Substitutions in a minibinder against a Leptospira DUF5063 protein

The target is a DUF5063 domain-containing protein from Leptospira.

Target sequence: MSIIVDSSTSHFPEIKSFVEAVRQYCKMIESIDNQKELCTFLRQVAASIAHLYTCAFDLPEISLQYKFTKVISKSGEYEKSLSSLLGSYNFYNISLAPLDLTQPELAIGALSDDLGELYSDLKSALDCFDRRELSYVEHSLWSWKFGFETHWGEHLTNALQHIHFLLFDQYV

Starting minibinder: GTYRLTTATVDGVLTAIISDEDDPNPDNDVYVPLNADIVGFPNPSGEAVVPYDSEEGKRAYREAMRRWRAVKLERLQ

Predicted complex (target, then binder):
């Protein structure tokens, strides 16, 4: 399927919605050094990534005719600022094998890593999308959906769960 | 950091190799055995390759990324 996307006249409202959600998330991360209130940040992130998650299911299936070369990820660009804001709230328990009930591979996750990996995957494809030529747009759409299923989607859901507990788990 | 994903055959098994480009020491590379060749990784055999957007390829890529995540999390501790 060939998709022609124009920022002013999109024929695929699902793509427009997802791209806007990506831009909003990326701008929020890029503005991290201006953020001073942890709870405000966490609420905004939770809302943003929940919206991203919903929009991601509506991304079209894209078939690419060409092989990709390797993808270079730059996940650490905002990780230090994120870790500084989060402090000890950065870390949480996760399973790296969540469907294996006998050997769940427990680890200590990091919200700064999750948000950074999400930013890197989303932003690199957004930069490609913004070249506004059909082949680059198709690669971006494919890359977003592929990453949703194989990489950034997992970071998103882990982050959302941890944020929910930070916001609403009450200690006495 | 910036990460590089490549493949090689290790003991007869196609293996994803994940390198931190900010730390080029090969002793820090992560090795993840793959179920099959994955399109988008270099494949030294050059023969039949499982498309990485197939279900088999997606599973292999997801596992490689989880192995890399484990290494990163240990380094953050």
């Amino acid at each position: 399927m060939s998709i022609i996307v124009d920022s002013s006249t999109s024929h695929f409202p699902e793509i427009k919605s997802f791209v806007e959600a990506v831009r909003q998330y990326c701008k929020m991360i890029e503005s991290i050094d201006n953020q001073k209130e942890l709870c405000t940040f966490l609420r905004q992130v939770a809302a943003s990534i929940a919206h991203l998650y919903t929009c991601a299911f509506d991304l079209p299936e894209i078939s690419l005719q060409y092989k990709f070369t390797k993808v270079i990820s730059k996940s650490g660009e905002y990780e230090k600022s994120l870790s500084s804001l989060l402090g000890s709230y950065n870390f949480y328990n996760i399973s790296l094998a969540p469907l294996d009930l006998t050997q769940p591979e427990l680890a200590i996750g990091a919200l700064s890593d999750d948000l950074g990996e999400l930013y890197s995957d989303l932003k690199s494809a957004l930069d490609c999308f913004d070249r506004r030529e059909l082949s680059y747009v198709e690669h971006s759409l494919w890359s977003w959906k592929f990453g949703f299923e194989t990489h950034w989607g997992e970071h998103l859901t882990n982050a959302l769960q941890h944020i929910h507990f930070l916001l609403f788990d009450q200690y006495v | 950091g910036t990460y590089r994903l490549t493949t090689a055959t290790v003991d007869g098994v196609l293996t994803a190799i994940i390198s931190d480009e900010d730390d080029p020491n090969p002793d820090n590379d992560v090795y993840v055995p793959l179920n099959a060749d994955i399109v988008g990784f270099p494949n030294p055999s050059g023969e039949a390759v499982v498309p990485y957007d197939s279900e088999e390829g997606k599973r292999a890529y997801r596992e490689a990324m989880r192995r890399w995540r484990a290494v990163k999390l240990e380094r953050l501790q």

All structures and binding effects here are model predictions, and experiments might show otherwise.

1. The first design carries p.Ile38His and p.Trp68Arg and is predicted to outperform the starting binder, its parent. Neither original residue holds a steady contact, nor does His38. Arg68, on the binder's helix, forms a salt bridge with target Glu117, and binder Lys72 settles against target Asp113 as the pose adjusts. Adding positive charge beside this acidic patch plausibly explains the gain. Both substitutions are carried forward.

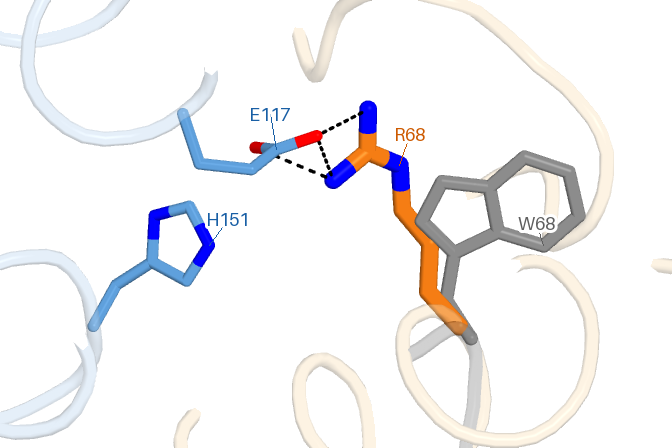
Position 68 in p.Trp68Arg, with the old side chain gray, the new one orange, and target Glu117 and His151 blue. Only one of the repeated predictions is pictured each time, with dashes for its possible hydrogen bonds; a bond that most other predictions lack is treated as absent in the text.

2. Benchmarked against the new parent, the design with p.Lys58Gln and p.Arg62Glu ranks far lower for predicted binding. In the parent's helix, Lys58 lies against target Phe146 and Thr150 and pairs with Glu149, while Arg62 meets Thr150 and hydrogen-bonds to the Glu149 backbone. The variant has no reliable pose. Losing both positive charges and adding a negative one near Glu149 is a likely cause.

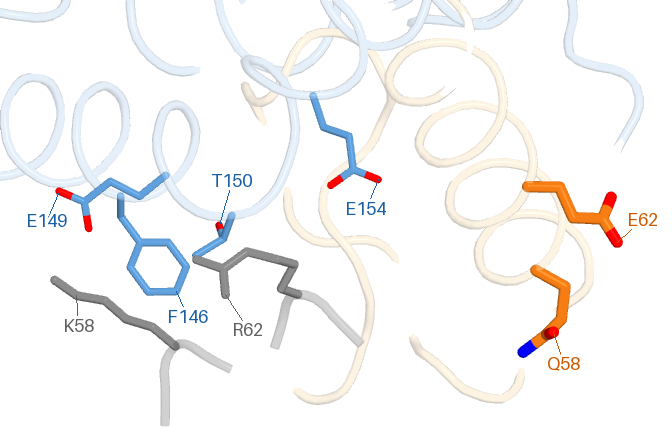
p.Lys58Gln and p.Arg62Glu laid onto the parent's pose, with target Phe146, Glu149, Thr150 and Glu154.

3. The computed effect of p.Tyr3Trp and p.Gln77Arg on binding is about neutral. Strand position 3 has no lasting contact with either ring. At the binder's C terminus, arginine still rests against target Ile108 but lacks the glutamine's hydrogen bond to its backbone, which suggests that bond is dispensable. The parent stays.

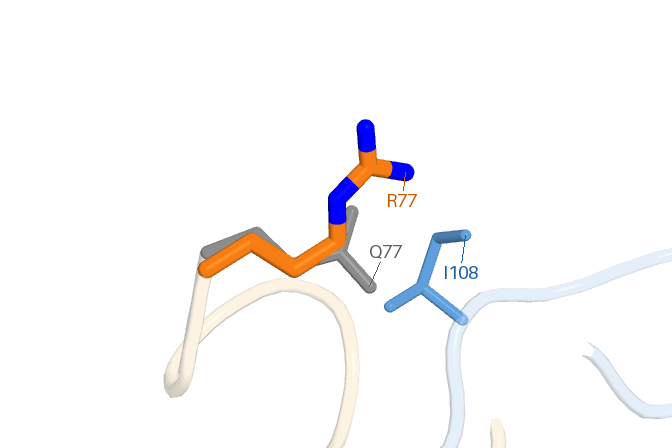
p.Gln77Arg beside target Ile108.

4. With p.Tyr52Asp and p.Asp53Ala in a loop, the binder is predicted to outperform the parent. Tyr52 leans on target Phe146, whereas Asp52 has no steady partner. Position 53 goes from grazing target Trp142 to grazing Phe146. The binder repositions, bringing its Pro44 against target Tyr136 and His139, while its Arg66 and Arg69 lose contacts with target Glu154. These mixed changes do not clearly explain the gain. This design becomes the parent.

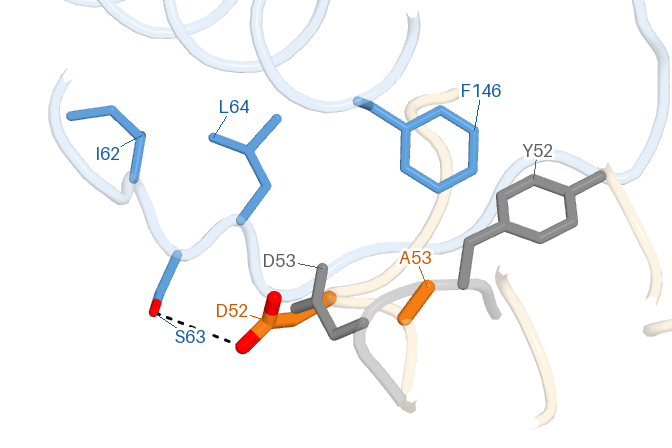
p.Tyr52Asp and p.Asp53Ala, with the old binder laid onto the new pose, near target Ile62, Ser63, Leu64 and Phe146.

5. Compared with that parent, the design with loop substitutions p.Asn43Leu and p.Pro51Glu ranks far lower for predicted binding. Leu43 loses the asparagine's contact with target Tyr136. Pro51 only brushes target Trp142, while Glu51 reaches Lys70, Trp142 and Phe146 and makes a backbone hydrogen bond with Phe68. However, the loop's Pro44 and Val50 lose contacts in the altered pose. Proline may help by stiffening this loop, and a carboxylate may suit the aromatic surface poorly.

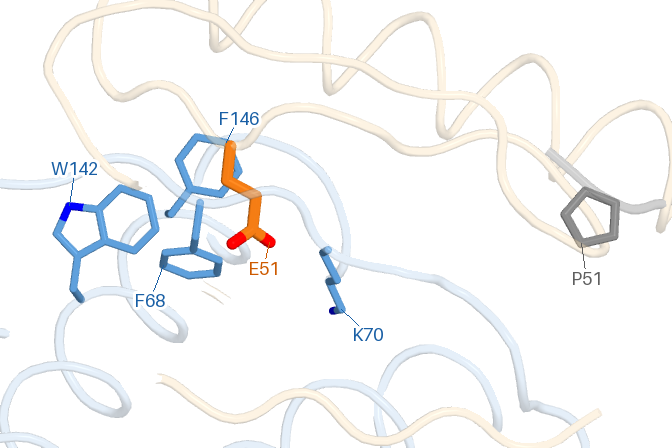
p.Pro51Glu, with the old binder laid onto the new pose, among target Phe68, Lys70, Trp142 and Phe146.

6. The modelled effect of the helix substitutions p.Tyr61Gln and p.Ala70Leu is strongly detrimental. Gln61 keeps the tyrosine's partners, target Phe146 and Thr150, and Leu70 meets target Leu96 more fully than alanine does. Yet the binder moves: its N terminus reaches target Pro60, Glu61 and Ser63, while its Val50 leaves target Phe68. Glutamine may be a poor replacement for a broad ring against Phe146.

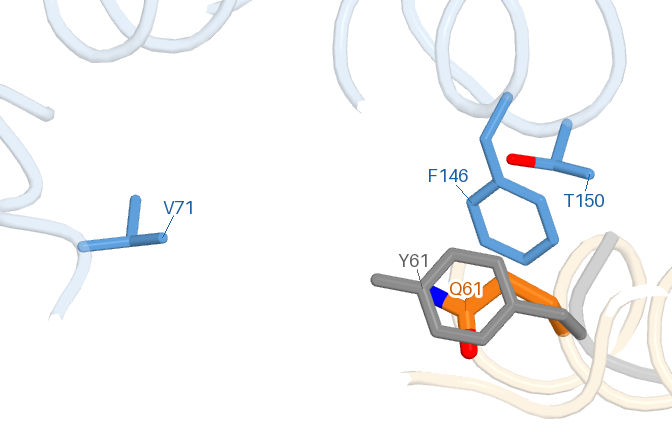
p.Tyr61Gln with target Val71, Phe146 and Thr150.

7. Carrying p.Asn28Asp and p.Phe41Met, both in loops, the binder is predicted to underperform the parent. Asp28 skims target Ser10, His11 and Phe12, where asparagine has no steady contact. Phe41 nestles against target Trp142 and Phe146, but Met41 merely grazes Tyr66 and Ser135 in a changed pose. A flexible methionine probably fits the aromatic patch less well than a flat ring.

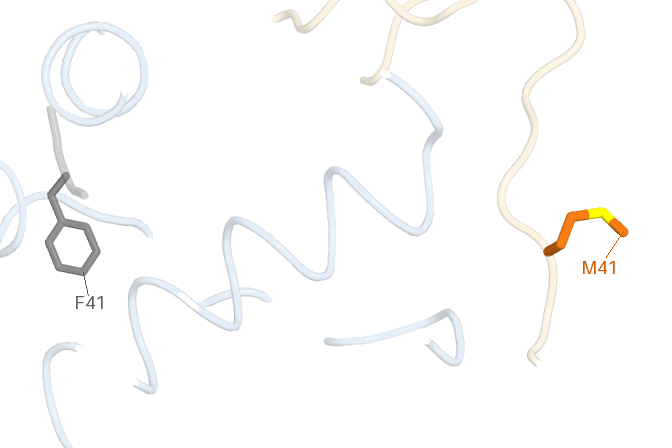
p.Phe41Met, with the old binder laid onto the new pose and no target residue close enough to be drawn.

8. Set against the parent, the design combining p.Ala48Gly, p.Tyr61Gln and p.Ala70Leu ranks far lower for predicted binding. Loop residue Ala48 sits against target Phe68, whereas Gly48 only brushes Lys67, Phe68 and Thr69. Gln61 and Leu70 touch the same residues as in design 6, and the binder again moves. Adding glycine does not rescue that pair.

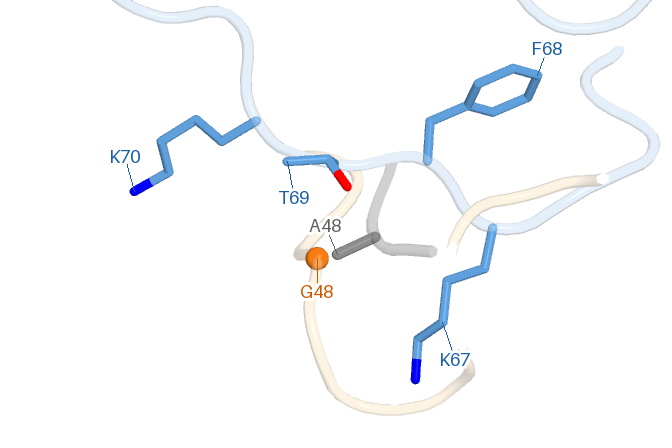
p.Ala48Gly beside target Lys67, Phe68, Thr69 and Lys70.

9. Together, p.Pro42Arg, p.Ala48Gly and p.Tyr61Ala have a strongly detrimental effect on computed binding. Loop residues Pro42 and Ala48 both contact target Phe68 in the parent. In the new pose, Arg42 has no steady partner and Gly48 just skims target Lys67 and Thr69. Ala61 still meets target Phe146 and Thr150, but a methyl group offers far less surface than a ring, which may contribute to the loss.

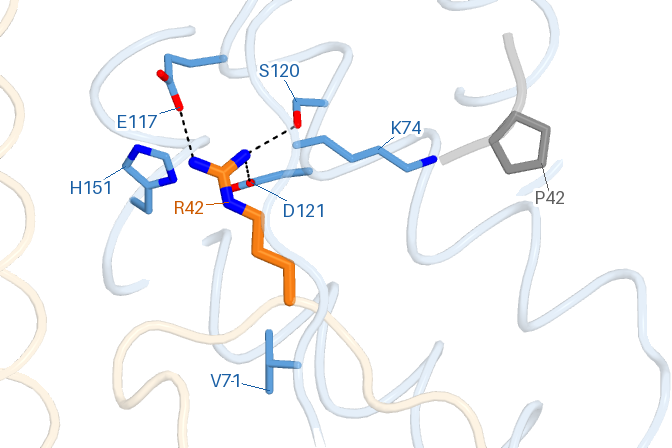
p.Pro42Arg, with the old binder laid onto the new pose, and target Val71, Lys74, Glu117, Ser120, Asp121 and His151.

10. The design bearing p.Ala48Gly and p.Tyr61Gln is predicted to underperform the parent by a wide margin. Gly48 trades alanine's firm contact with target Phe68 for light touches on Lys67 and Phe68, and Gln61 stays against target Phe146 and Thr150 as the binder moves. The drop seen in design 8 therefore does not require Leu70. Replacement of Tyr61 is the common thread with designs 6, 8 and 9.

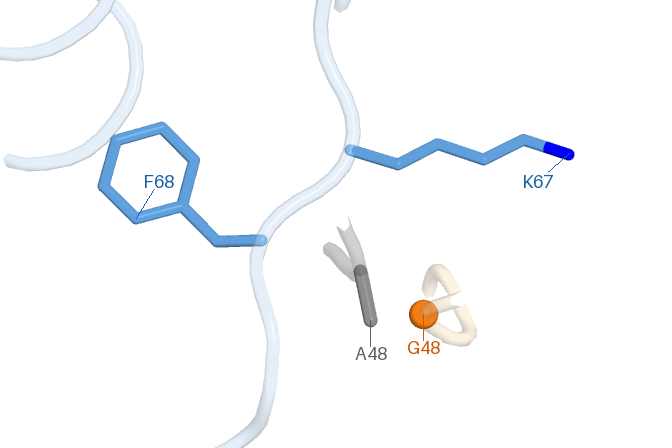
p.Ala48Gly next to target Lys67 and Phe68.

11. Benchmarked against the parent, the design with p.Pro33Asp, p.Pro42Arg and p.Ala48Gly ranks higher for predicted binding. Strand position 33 loses a faint touch on target Val71, and positions 42 and 48 leave target Phe68. Gly48 now makes a backbone hydrogen bond with target Thr69, perhaps helped by glycine's flexibility, though it forms no such bond in designs 8 to 10.

The binder resettles, with Val39 against target His151, Pro51 against target Trp142 and Arg69 paired again with target Glu154, while Pro44 leaves target Tyr136 and His139. Design 9 shares Arg42 and Gly48, which further suggests that losing Tyr61 hurts it, although position 33 also differs. All three substitutions pass into the new parent.

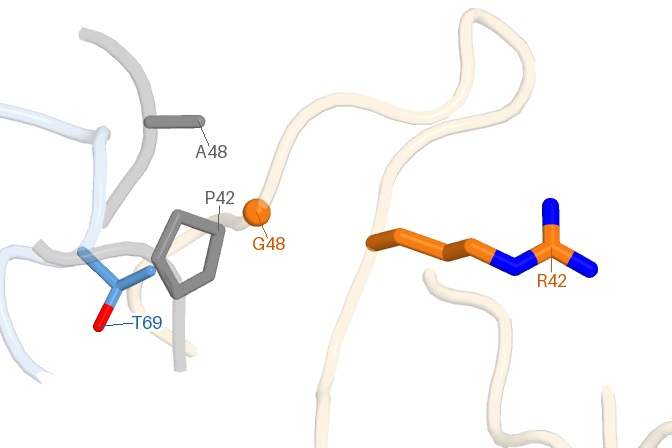
p.Ala48Gly and p.Pro42Arg, with the old binder laid onto the new pose, and target Thr69.

12. The predicted effect of p.Val39Gln, p.Val49Leu and p.Arg68Val is strongly detrimental. In the loop, Gln39 gives up valine's contact with target His151 and only grazes Lys70, while position 49 remains marginal near target Phe68. On the helix, Val68 cannot make the salt bridge to target Glu117. A new bridge from binder Glu47 to target Lys67 apparently does not offset these losses.

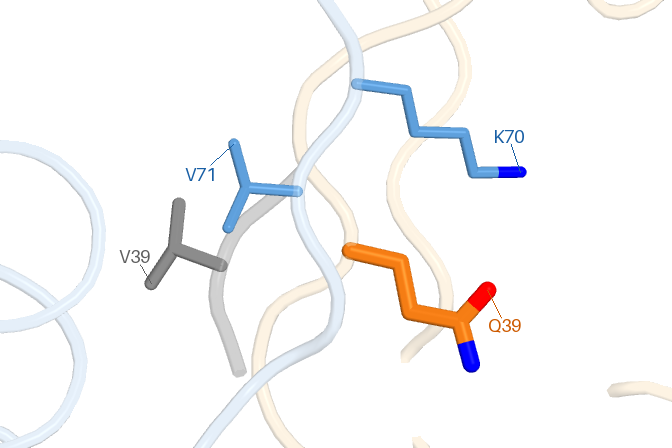
p.Val39Gln, with the old binder laid onto the new pose, near target Lys70 and Val71.

13. With p.Val39His, p.Glu47Ile and p.Arg66Glu, the binder is expected to bind far less well than the parent. The original residues contact target His151, Phe68 and Glu154 respectively, but the variant cannot be placed with confidence. Reversing the charge at helix position 66 could turn a salt bridge into repulsion, and position 39 may again miss its compact valine.

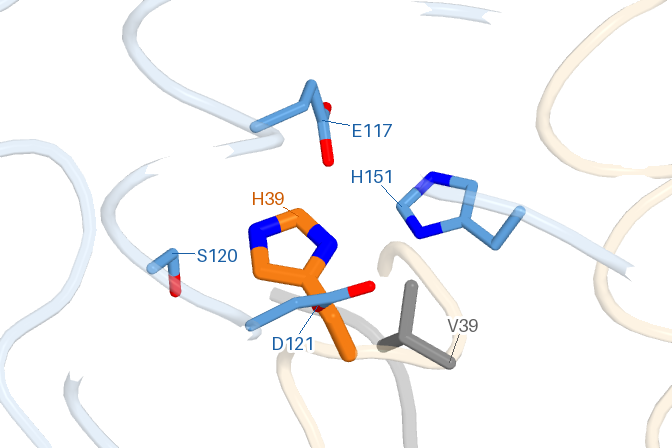
p.Val39His with target Glu117, Ser120, Asp121 and His151.

14. Relative to the parent, the design with helix substitutions p.Arg62Ile and p.Arg69Val ranks far lower for predicted binding. Ile62 keeps contact with target Thr150 but loses the hydrogen bond to the Glu149 backbone. Arg69 lies along target Leu96 and His155, bridges to Asp114 and Glu154, and hydrogen-bonds to Asn158, whereas Val69 just brushes His155. Short hydrophobic side chains cannot supply this polar network, which probably explains the drop.

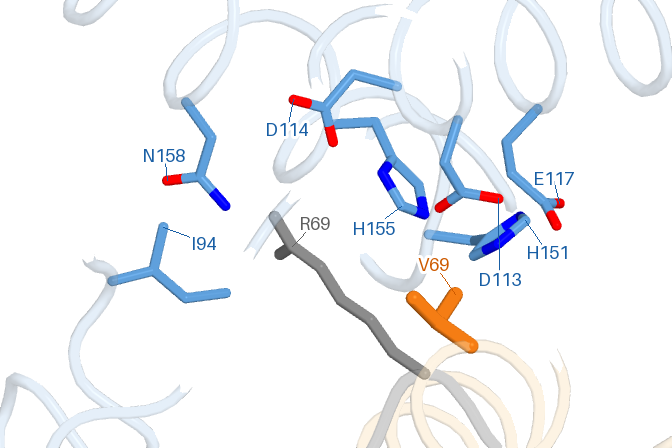
p.Arg69Val with target Asp113, Asp114, Glu117, His151, His155 and Asn158.

15. The computed effect of p.Glu47Thr and p.Arg66His is strongly detrimental. Thr47 keeps the contact with target Phe68. His66 hydrogen-bonds to target Glu154 and the Leu96 backbone but lacks arginine's salt bridge to Glu154. Binder Val39 and Arg62 also lose their packing against target His151 and Thr150. A mostly uncharged histidine seems insufficient here, although position 47 changes in both designs that replace Arg66.

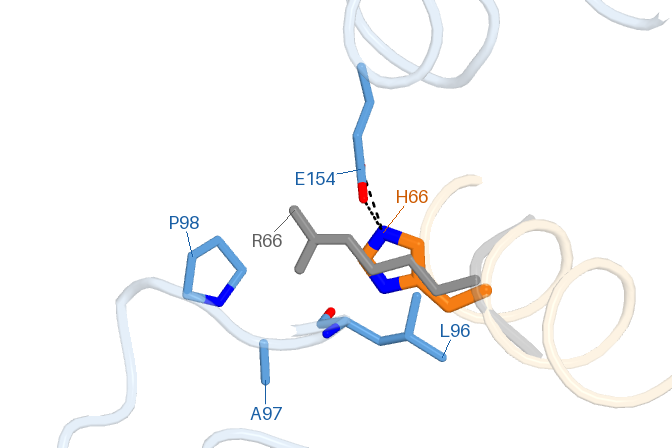
p.Arg66His with target Leu96, Ala97, Pro98 and Glu154.

The best binder overall is design 11, carrying p.Pro33Asp, p.Ile38His, p.Pro42Arg, p.Ala48Gly, p.Tyr52Asp, p.Asp53Ala and p.Trp68Arg. Its predicted binding is far better than the starting binder's, and its interface is modelled with confidence.

Final sequence: GTYRLTTATVDGVLTAIISDEDDPNPDNDVYVDLNADHVGFRNPSGEGVVPDASEEGKRAYREAMRRRRAVKLERLQ

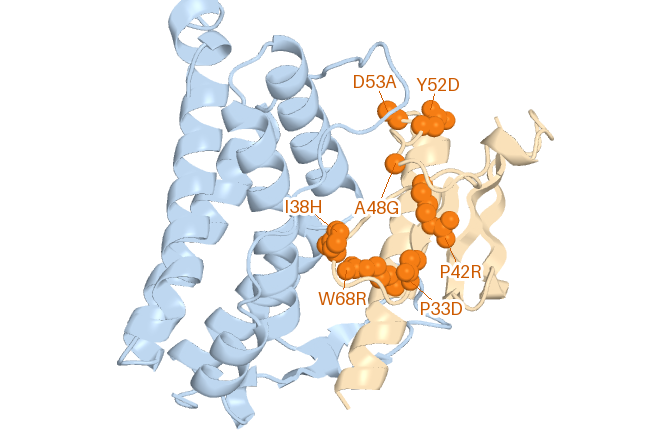
The whole final complex, with the target pale blue, the binder pale orange and side chains that differ from the start as orange spheres.

Because substitutions are always tested in groups, each position's role is an inference. The predictions favor long, positively charged side chains along the binder's helix, facing the target's acidic residues: Lys58 and Arg62 at Glu149, Arg66 at Glu154, Arg68 at Glu117, Arg69 at Asp114 and Glu154, and Lys72 at Glu79, Asp113 and Glu117.

They also favor aromatic rings at binder positions 41 and 61 against target Phe146, a compact valine at 39 against target His151, and proline at 51 against target Trp142 and Phe146. The binder's loop should lie close to the target's, with Gly48 and Val50 making backbone hydrogen bonds to target Thr69 and Lys67. Binder positions 3 and 77 appear tolerant. The changes to avoid are neutralizing or reversing the helix's positive contacts and replacing Phe41 or Tyr61 with non-aromatic residues, even when new contacts appear elsewhere.